# Nanobody variants against an ArsR family regulator

The target is an ArsR family transcriptional regulator from Methanothrix harundinacea.

Target sequence: MSDPFRLAILQLLREGELCVCEIMTAFDKPQSSTSHHLSILKRASLVKERKDGKWSRYRLSEGAVIEMMNLARLLTGD

Starting nanobody, numbered sequentially along the chain: QVQLQESGGGLVQPGGSLRLSCAASGTIIRSESMGWYRQAPGKERELVASISSRDHTYYAESVEGRFTISRDNVKNTLYLQMNSLKPEDTAMYYCRDLKRFSWGQGTQVTVSS

Computed backbone of the complex, before any changes:
Amino acid sequence: MSDPFRLAILQLLREGELCVCEIMTAFDKPQSSTSHHLSILKRASLVKERKDGKWSRYRLSEGAVIEMMNLARLLTGD
Amino acid sequence: QVQLQESGGGLVQPGGSLRLSCAASGTIIRSESMGWYRQAPGKERELVASISSRDHTYYAESVEGRFTISRDNVKNTLYLQMNSLKPEDTAMYYCRDLKRFSWGQGTQVTVSS
């Protein structure tokens, strides 16, 4: 995971499930670019997609939450 | 510390209009992506409208054409103009900085005849 934008998306999703519109608006990015990066995260099993009419919604996968928690503990000495 | 204070809610008849305001302190709205959310009883909080740092706007389908999000960078204030209000618009309305995890206290909008 080396792309700064994908890392920023993961950090934003710590707050809970978000729609593509929230993510693209938060970072002021085009829908196509945002959807592209979300598909990469989905294929890596870091996020889960839920279809909700016009907009897909994304949340962190359980594995991604665990990995982010483990990294935070190592960095803070927990 | 970022603080957001919503105001402008109230009781209004169907077809009426309200303008909500969100005053911010501890952040500068002009450079931020901001949004209005609402939460009706028993429902999840949902995005109603958002405005990006470059003034691109987005609206939920249920409010498109009726609501307008805007901001006044001199007053550091976010607005939501709500027209043609319907009973299903009844909810507590919140503003939020989309990249910061802060919420205001909310302002109640009730649309009832």

All structures and binding effects described here are computed rather than measured.

## Variant 1

Three binder edits come together, Ser33 to Ala, His56 to Arg and Arg96 to Lys: predicted binding improves over the starting design. The starting nanobody has no reliable placement on the target, whereas this variant docks. Ala33 in CDR1 rests against target Ala26, Arg56 in CDR2 forms a salt bridge with target Asp28, and Lys96 in CDR3 forms another with target Glu15.

Two positive charges facing acidic residues, plus a small nonpolar contact, plausibly anchor the binder, though no edit can be credited alone. All three carry forward, and this variant becomes the reference, the best design so far.

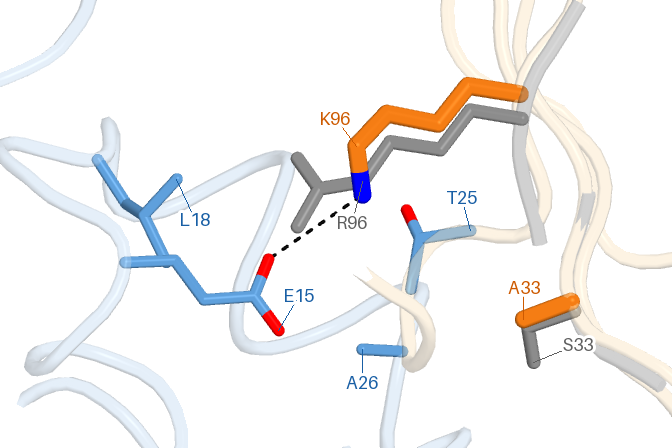
Binder edits Ser33 to Ala and Arg96 to Lys, with old side chains in gray, new ones in orange, and target Glu15, Leu18, Thr25 and Ala26 in blue. In every panel, a dashed line is a polar contact in that particular model; only those that persist from model to model count as bonds in the text.

## Variant 2

The predicted affinity of the binder with Ser50 to Leu, set against the reference, comes out ahead. Serine at this CDR2 position touches only target Thr25, to which it hydrogen-bonds. Leucine gives up that bond but lies against target Cys21, Glu22 and Thr25, spanning a turn of helix. The broader nonpolar contact appears to be worth more than the hydrogen bond. The Leu50 design is the new reference.

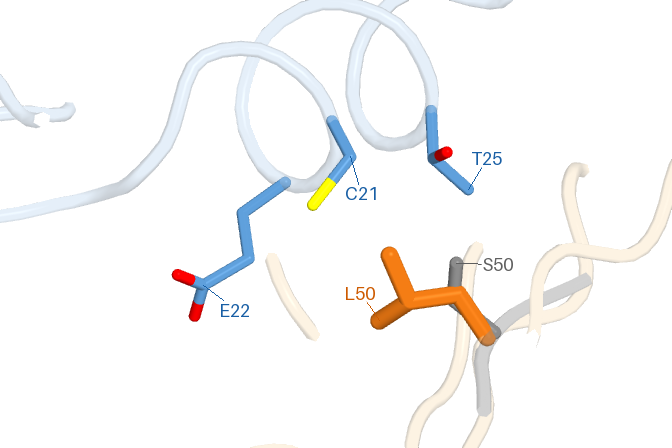
Ser50 to Leu on the binder, beside target Cys21, Glu22 and Thr25.

## Variant 3

Changing binder Leu50 to Glu, Arg54 to Lys, Arg56 to Asn and Phe101 to Leu results in greatly weakened predicted binding. No dependable pose remains. In the reference, Leu50 covers the target helix, both CDR2 arginines pair with target Asp28, and Phe101 in CDR3 leans on target Arg14 and Glu15.

Glutamate at 50 would put a negative charge near target Glu22, and asparagine at 56 cannot form a salt bridge. Either could hurt, but the four edits are not separated.

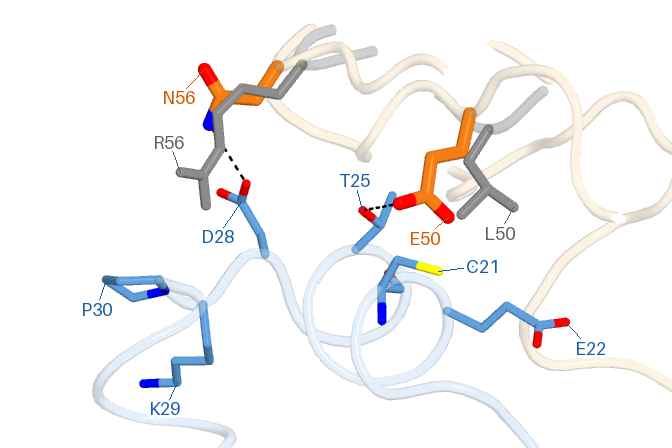
Binder edits Leu50 to Glu and Arg56 to Asn, with target Cys21, Glu22, Thr25 and Asp28 among the residues drawn.

## Variant 4

Here the edit is Met34 to Leu in the binder's CDR1, and predicted binding holds. Neither side chain makes lasting contact with the target, so this exchange of one hydrophobic residue for another probably leaves the interface alone. The reference keeps Met34.

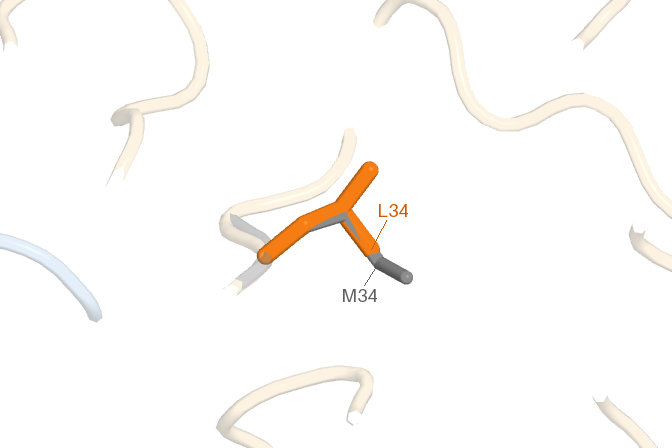
Met34 to Leu on the binder, with no target residue near enough to draw.

## Variant 5

With binder Ala33 to Trp, Leu98 to Val, Arg100 to Gly and Phe101 to Leu, modelled affinity comes out far behind the reference. The variant cannot be placed with confidence. Before the edits, Ala33 and the CDR3 residue Leu98 both sit against target Thr25 and Ala26. Arg100 only grazes target Glu15, and Phe101 meets target Arg14 and Glu15.

Tryptophan may be too large for the space that alanine fills, and the shorter valine may not reach the helix. Both explanations are tentative, and none of the edits is kept.

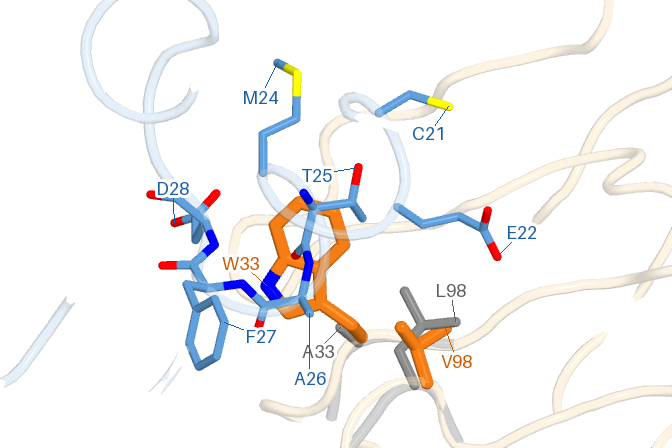
Binder edits Ala33 to Trp and Leu98 to Val, overlaid on the reference pose near target Glu22, Thr25, Ala26 and Phe27.

## Variant 6

The computed consequence of binder Leu50 to Asp, Ser52 to Asn and Phe101 to Lys is much weaker binding. The nanobody has no convincing docked position. Aspartate replaces the leucine lying on target Cys21, Glu22 and Thr25 with a short acid that the glutamate may repel. Asparagine may disturb the hydrogen bond from Ser52 in CDR2 to target Asp28, while lysine puts a positive charge where the phenyl ring meets target Arg14. The individual effects are unresolved, and the reference stands.

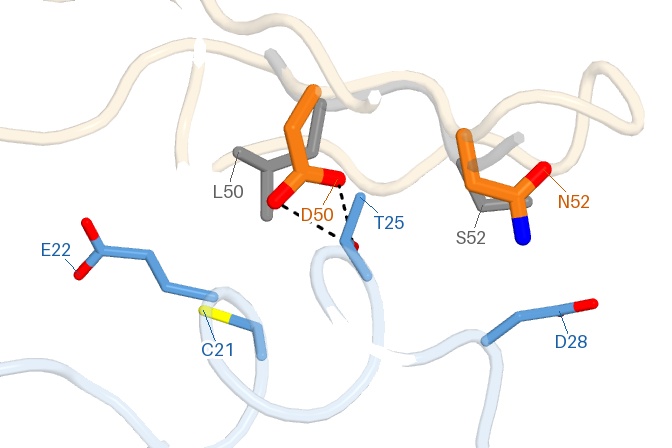
Binder edits Leu50 to Asp and Ser52 to Asn, with target Cys21, Glu22, Thr25 and Asp28.

## Variant 7

This binder combines Leu50 to Ser, Arg56 to His, Lys99 to Arg and Phe101 to Leu: predicted binding worsens sharply. Ser50 regains its hydrogen bond to target Thr25 but does not reach target Cys21 or Glu22. His56 offers target Asp28 a hydrogen bond in place of a salt bridge. Arg99 in CDR3 keeps lysine's contacts with target Ala26 and Phe27, and Leu101 touches target Glu15 but loses target Arg14. Binder Glu44 also comes close to the like-charged target Glu17.

Since variant 2 isolates leucine's advantage over serine at 50, that reversal probably explains part of the loss. The edits are dropped.

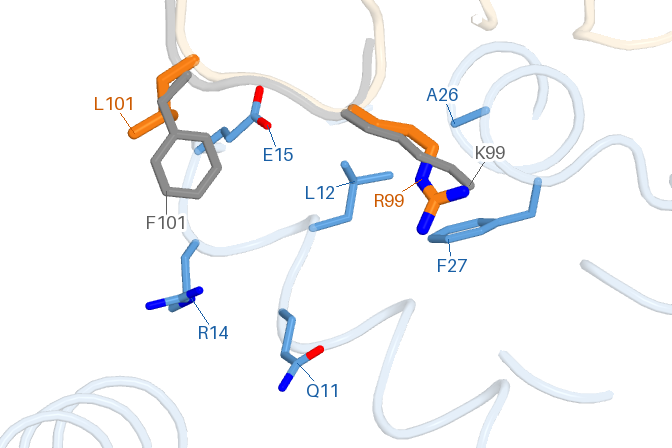
Binder edits Lys99 to Arg and Phe101 to Leu, near target Arg14, Glu15, Ala26 and Phe27.

## Variant 8

Set against the reference, a binder carrying Ser52 to Thr, Arg56 to His, Lys99 to Arg and Phe101 to Leu comes out behind in expected affinity. Thr52 rests on target Thr25 and lacks serine's hydrogen bond to target Asp28. His56 hardly reaches that aspartate, so a salt bridge goes too. Arg99 retains target Ala26 and Phe27, while Leu101 keeps only target Glu15.

A looser hold on target Asp28 is a likely cause. The loss is smaller than in variant 7, perhaps because Leu50 is still present. The reference is unchanged.

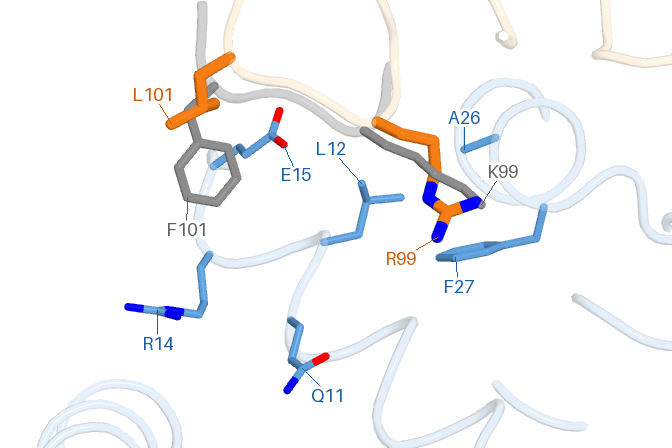
Lys99 to Arg and Phe101 to Leu on the binder, with target Gln11, Leu12, Arg14, Glu15, Ala26 and Phe27.

## Variant 9

Editing binder Leu50 to Trp, Tyr58 to Phe and Phe101 to Leu leads to severely weakened binding in the prediction. No trustworthy pose emerges. In the reference, Leu50 and Tyr58 of CDR2 both touch target Thr25, and the tyrosine also touches target Met24. A bulky indole at 50 may crowd this stretch of helix, although its effect cannot be separated from removing the hydroxyl at 58 or the ring at 101. Nothing carries forward.

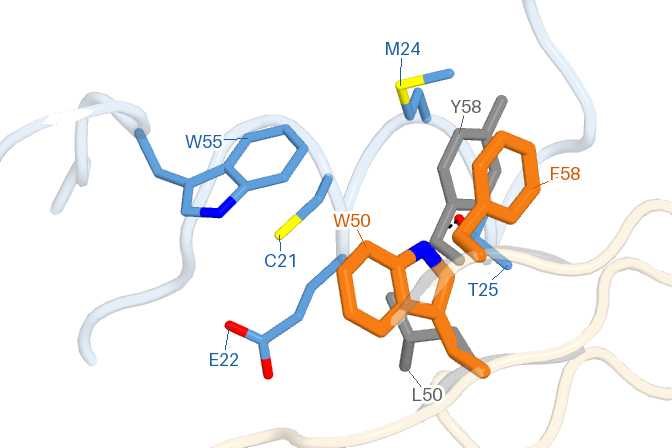
Binder edits Leu50 to Trp and Tyr58 to Phe, with target Cys21, Glu22, Met24, Thr25 and Trp55.

## Variant 10

The only binder edit is Lys99 to Arg, and computed binding holds. Both residues lie against target Ala26 and Phe27. Each has a long aliphatic stem and a positive tip, which seems to make them interchangeable here. This also suggests that Arg99 is not behind the losses in variants 7 and 8. The reference stays as it is.

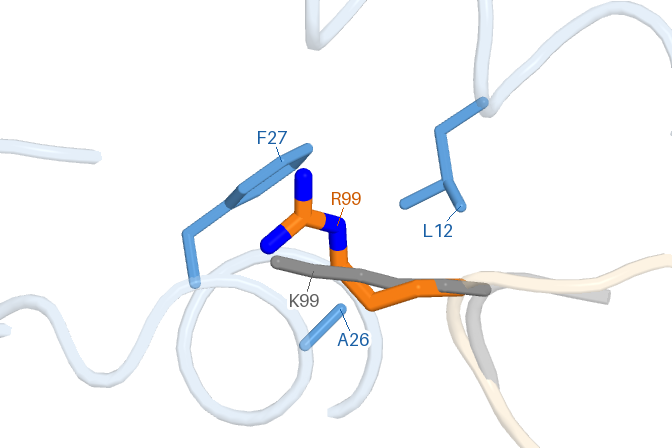
Lys99 to Arg on the binder, beside target Leu12, Ala26 and Phe27.

## Variant 11

With four CDR2 edits, Leu50 to Phe, Arg54 to Gly, Arg56 to Phe and Tyr58 to Asn, predicted affinity falls far behind the reference. The complex has no well-defined arrangement. The edits remove both arginines that pair with target Asp28, take away the ring lying on target Met24 and Thr25, and put a rigid aromatic group where leucine fits the helix. Losing charge pairing and shape fit together could account for the result. The variant is set aside.

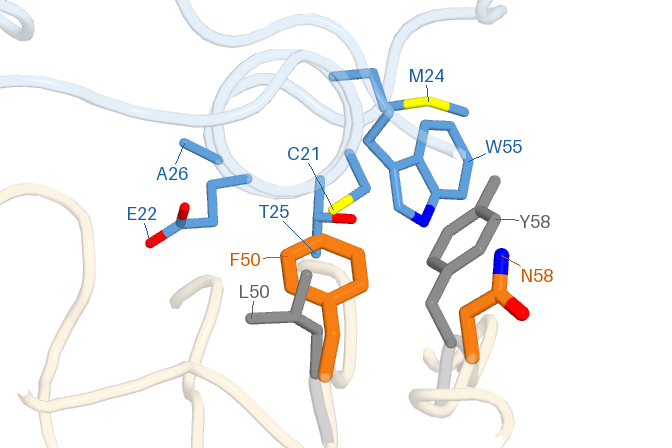
Binder edits Leu50 to Phe and Tyr58 to Asn, overlaid on the reference pose near target Cys21, Glu22, Met24, Thr25 and Trp55.

## Variant 12

The expected consequence of binder Arg54 to Ser, Tyr58 to Phe and Phe101 to Trp is preserved binding. Ser54 trades the salt bridge to target Asp28 for a hydrogen bond. Phe58 contacts target Cys21 and Trp55, whereas tyrosine contacts target Met24 and Thr25. Trp101 covers target Arg14 and Glu15 as phenylalanine does.

Each position thus keeps some contact. The charge at 54 may be dispensable while Arg56 remains, though gains and losses could also be cancelling. The reference is retained.

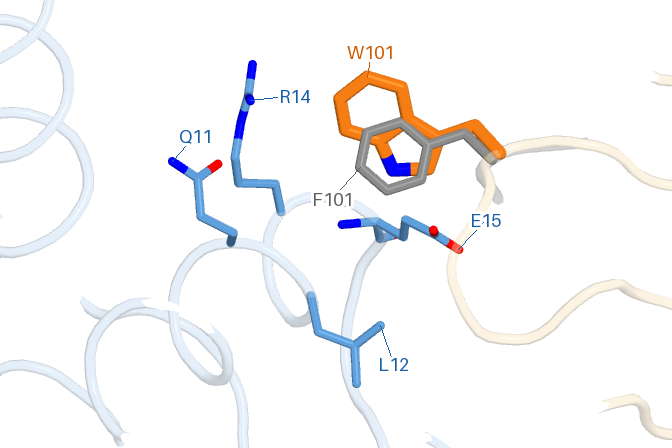
Phe101 to Trp on the binder, with target Gln11, Leu12, Arg14 and Glu15.

## Variant 13

The binder edits are Ile28 to Leu, Glu32 to Leu, Lys99 to Arg and Phe101 to Gly: predicted binding improves. CDR1 positions 28 and 32 have no persistent target contact before or after. Arg99 keeps the contacts with target Ala26 and Phe27, while Gly101 gives up the ring's packing against target Arg14 and Glu15 and only brushes the glutamate.

These contacts do not explain the gain. Removing binder Glu32 might ease the approach to an acidic surface, or glycine might let CDR3 relax, but neither is tested alone. The ring at 101 appears unnecessary, at least in this combination. All four edits enter the new reference.

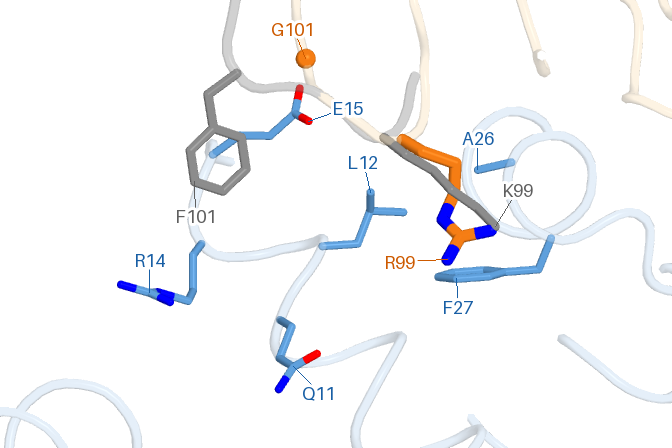
Binder edits Lys99 to Arg and Phe101 to Gly, near target Arg14, Glu15, Ala26 and Phe27.

## Variant 14

The modelled affinity of the binder with Ser31 to Leu comes out about even with the reference. This CDR1 position makes no consistent target contact with either side chain, so the added hydrophobic surface apparently has nothing to cover. Ser31 stays.

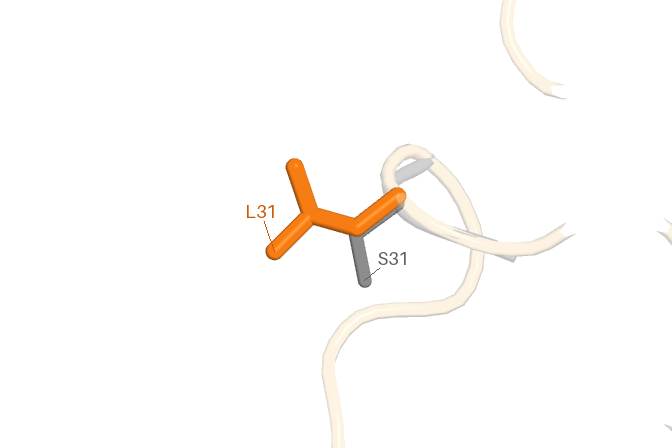
Ser31 to Leu on the binder, with no target residue close enough to show.

## Variant 15

Changing binder Ser52 to His brings greatly weakened predicted binding. Like serine, histidine touches target Thr25 and Asp28 and hydrogen-bonds to the aspartate. Elsewhere, binder Arg54 loses its packing against target Asp28, and binder Ala33 gains contact with target Thr25.

The larger ring may shift CDR2 around the aspartate, but such small contact changes do not readily explain so large a loss. The reference keeps Ser52.

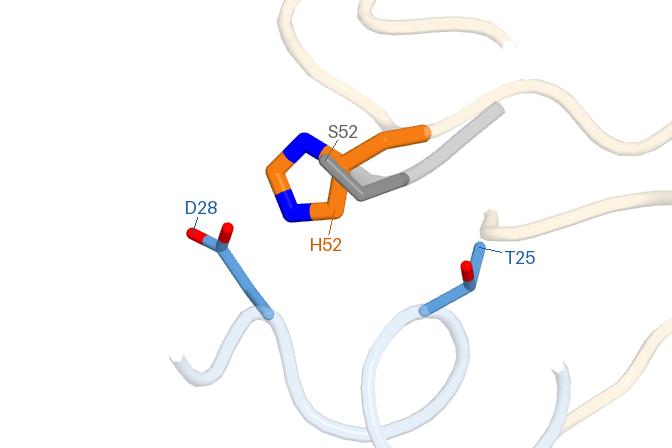
Ser52 to His on the binder, beside target Thr25 and Asp28.

## Variant 16

The edit is Leu98 to Asp in the binder's CDR3, and computed binding worsens greatly. Leucine lies against target Thr25 and Ala26, whereas the aspartate variant has no reliable pose. This small, uncharged patch offers little to compensate a carboxylate for losing its water, which probably explains why one edit is so disruptive. Leu98 is retained.

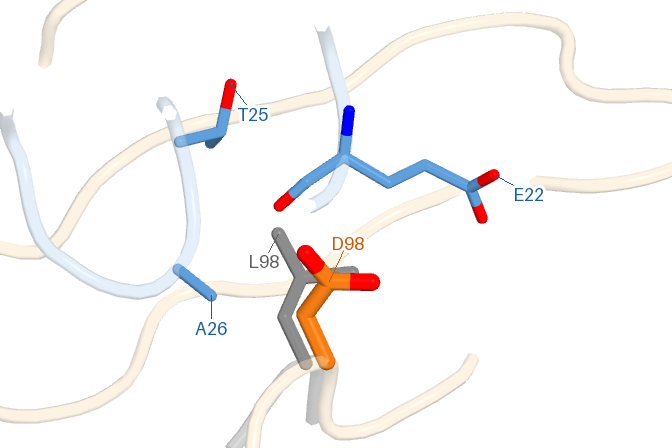
Leu98 to Asp on the binder, with target Glu22, Thr25 and Ala26.

## What the target wants from a binder

The best design overall is variant 13: QVQLQESGGGLVQPGGSLRLSCAASGTLIRSLAMGWYRQAPGKERELVALISSRDRTYYAESVEGRFTISRDNVKNTLYLQMNSLKPEDTAMYYCKDLRRGSWGQGTQVTVSS

It carries Ile28 to Leu, Glu32 to Leu, Ser33 to Ala, Ser50 to Leu, His56 to Arg, Arg96 to Lys, Lys99 to Arg and Phe101 to Gly. Its predicted binding is far better than that of the starting nanobody, with moderate confidence in the modelled interface.

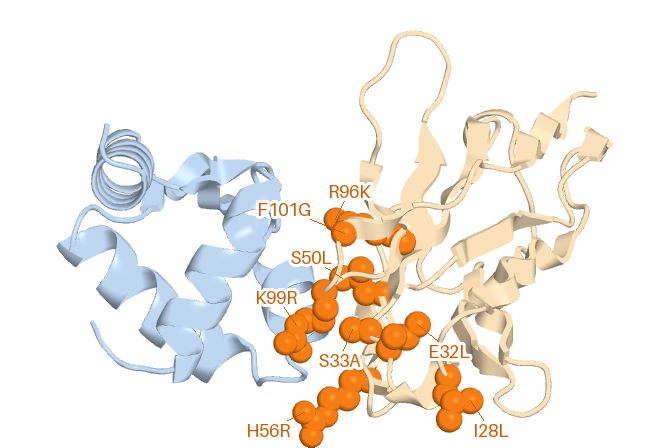
The whole final complex, with the target in pale blue, the binder in pale orange and side chains that differ from the start as orange spheres.

The predictions favor compact nonpolar packing on the target helix from Cys21 to Phe27. Binder Leu50 and Leu98 have the clearest support, each from a single edit. Around them, binder Ala33 meets target Ala26, Tyr58 covers target Met24 and Thr25, and framework Tyr37 hydrogen-bonds to target Glu22. Lysine and arginine serve about equally at binder position 99, against target Ala26 and Phe27.

They also favor positive and polar partners for the flanking acids. Binder Lys96 pairs with target Glu15, while Arg56, Arg54 and a small hydrogen-bonding Ser52 surround target Asp28. Evidence for the charges comes only from combined edits, in which position 54 tolerates serine but every variant that gives up Arg56 falls behind. Binder position 101 does not seem to need a large side chain, and leucine at 31 or 34 adds nothing evident.

The clearest things to avoid, by these predictions, are aspartate at binder position 98 and histidine at 52. Acidic or aromatic residues at 50 and tryptophan at 33 also look unfavorable, though each is seen only alongside other edits.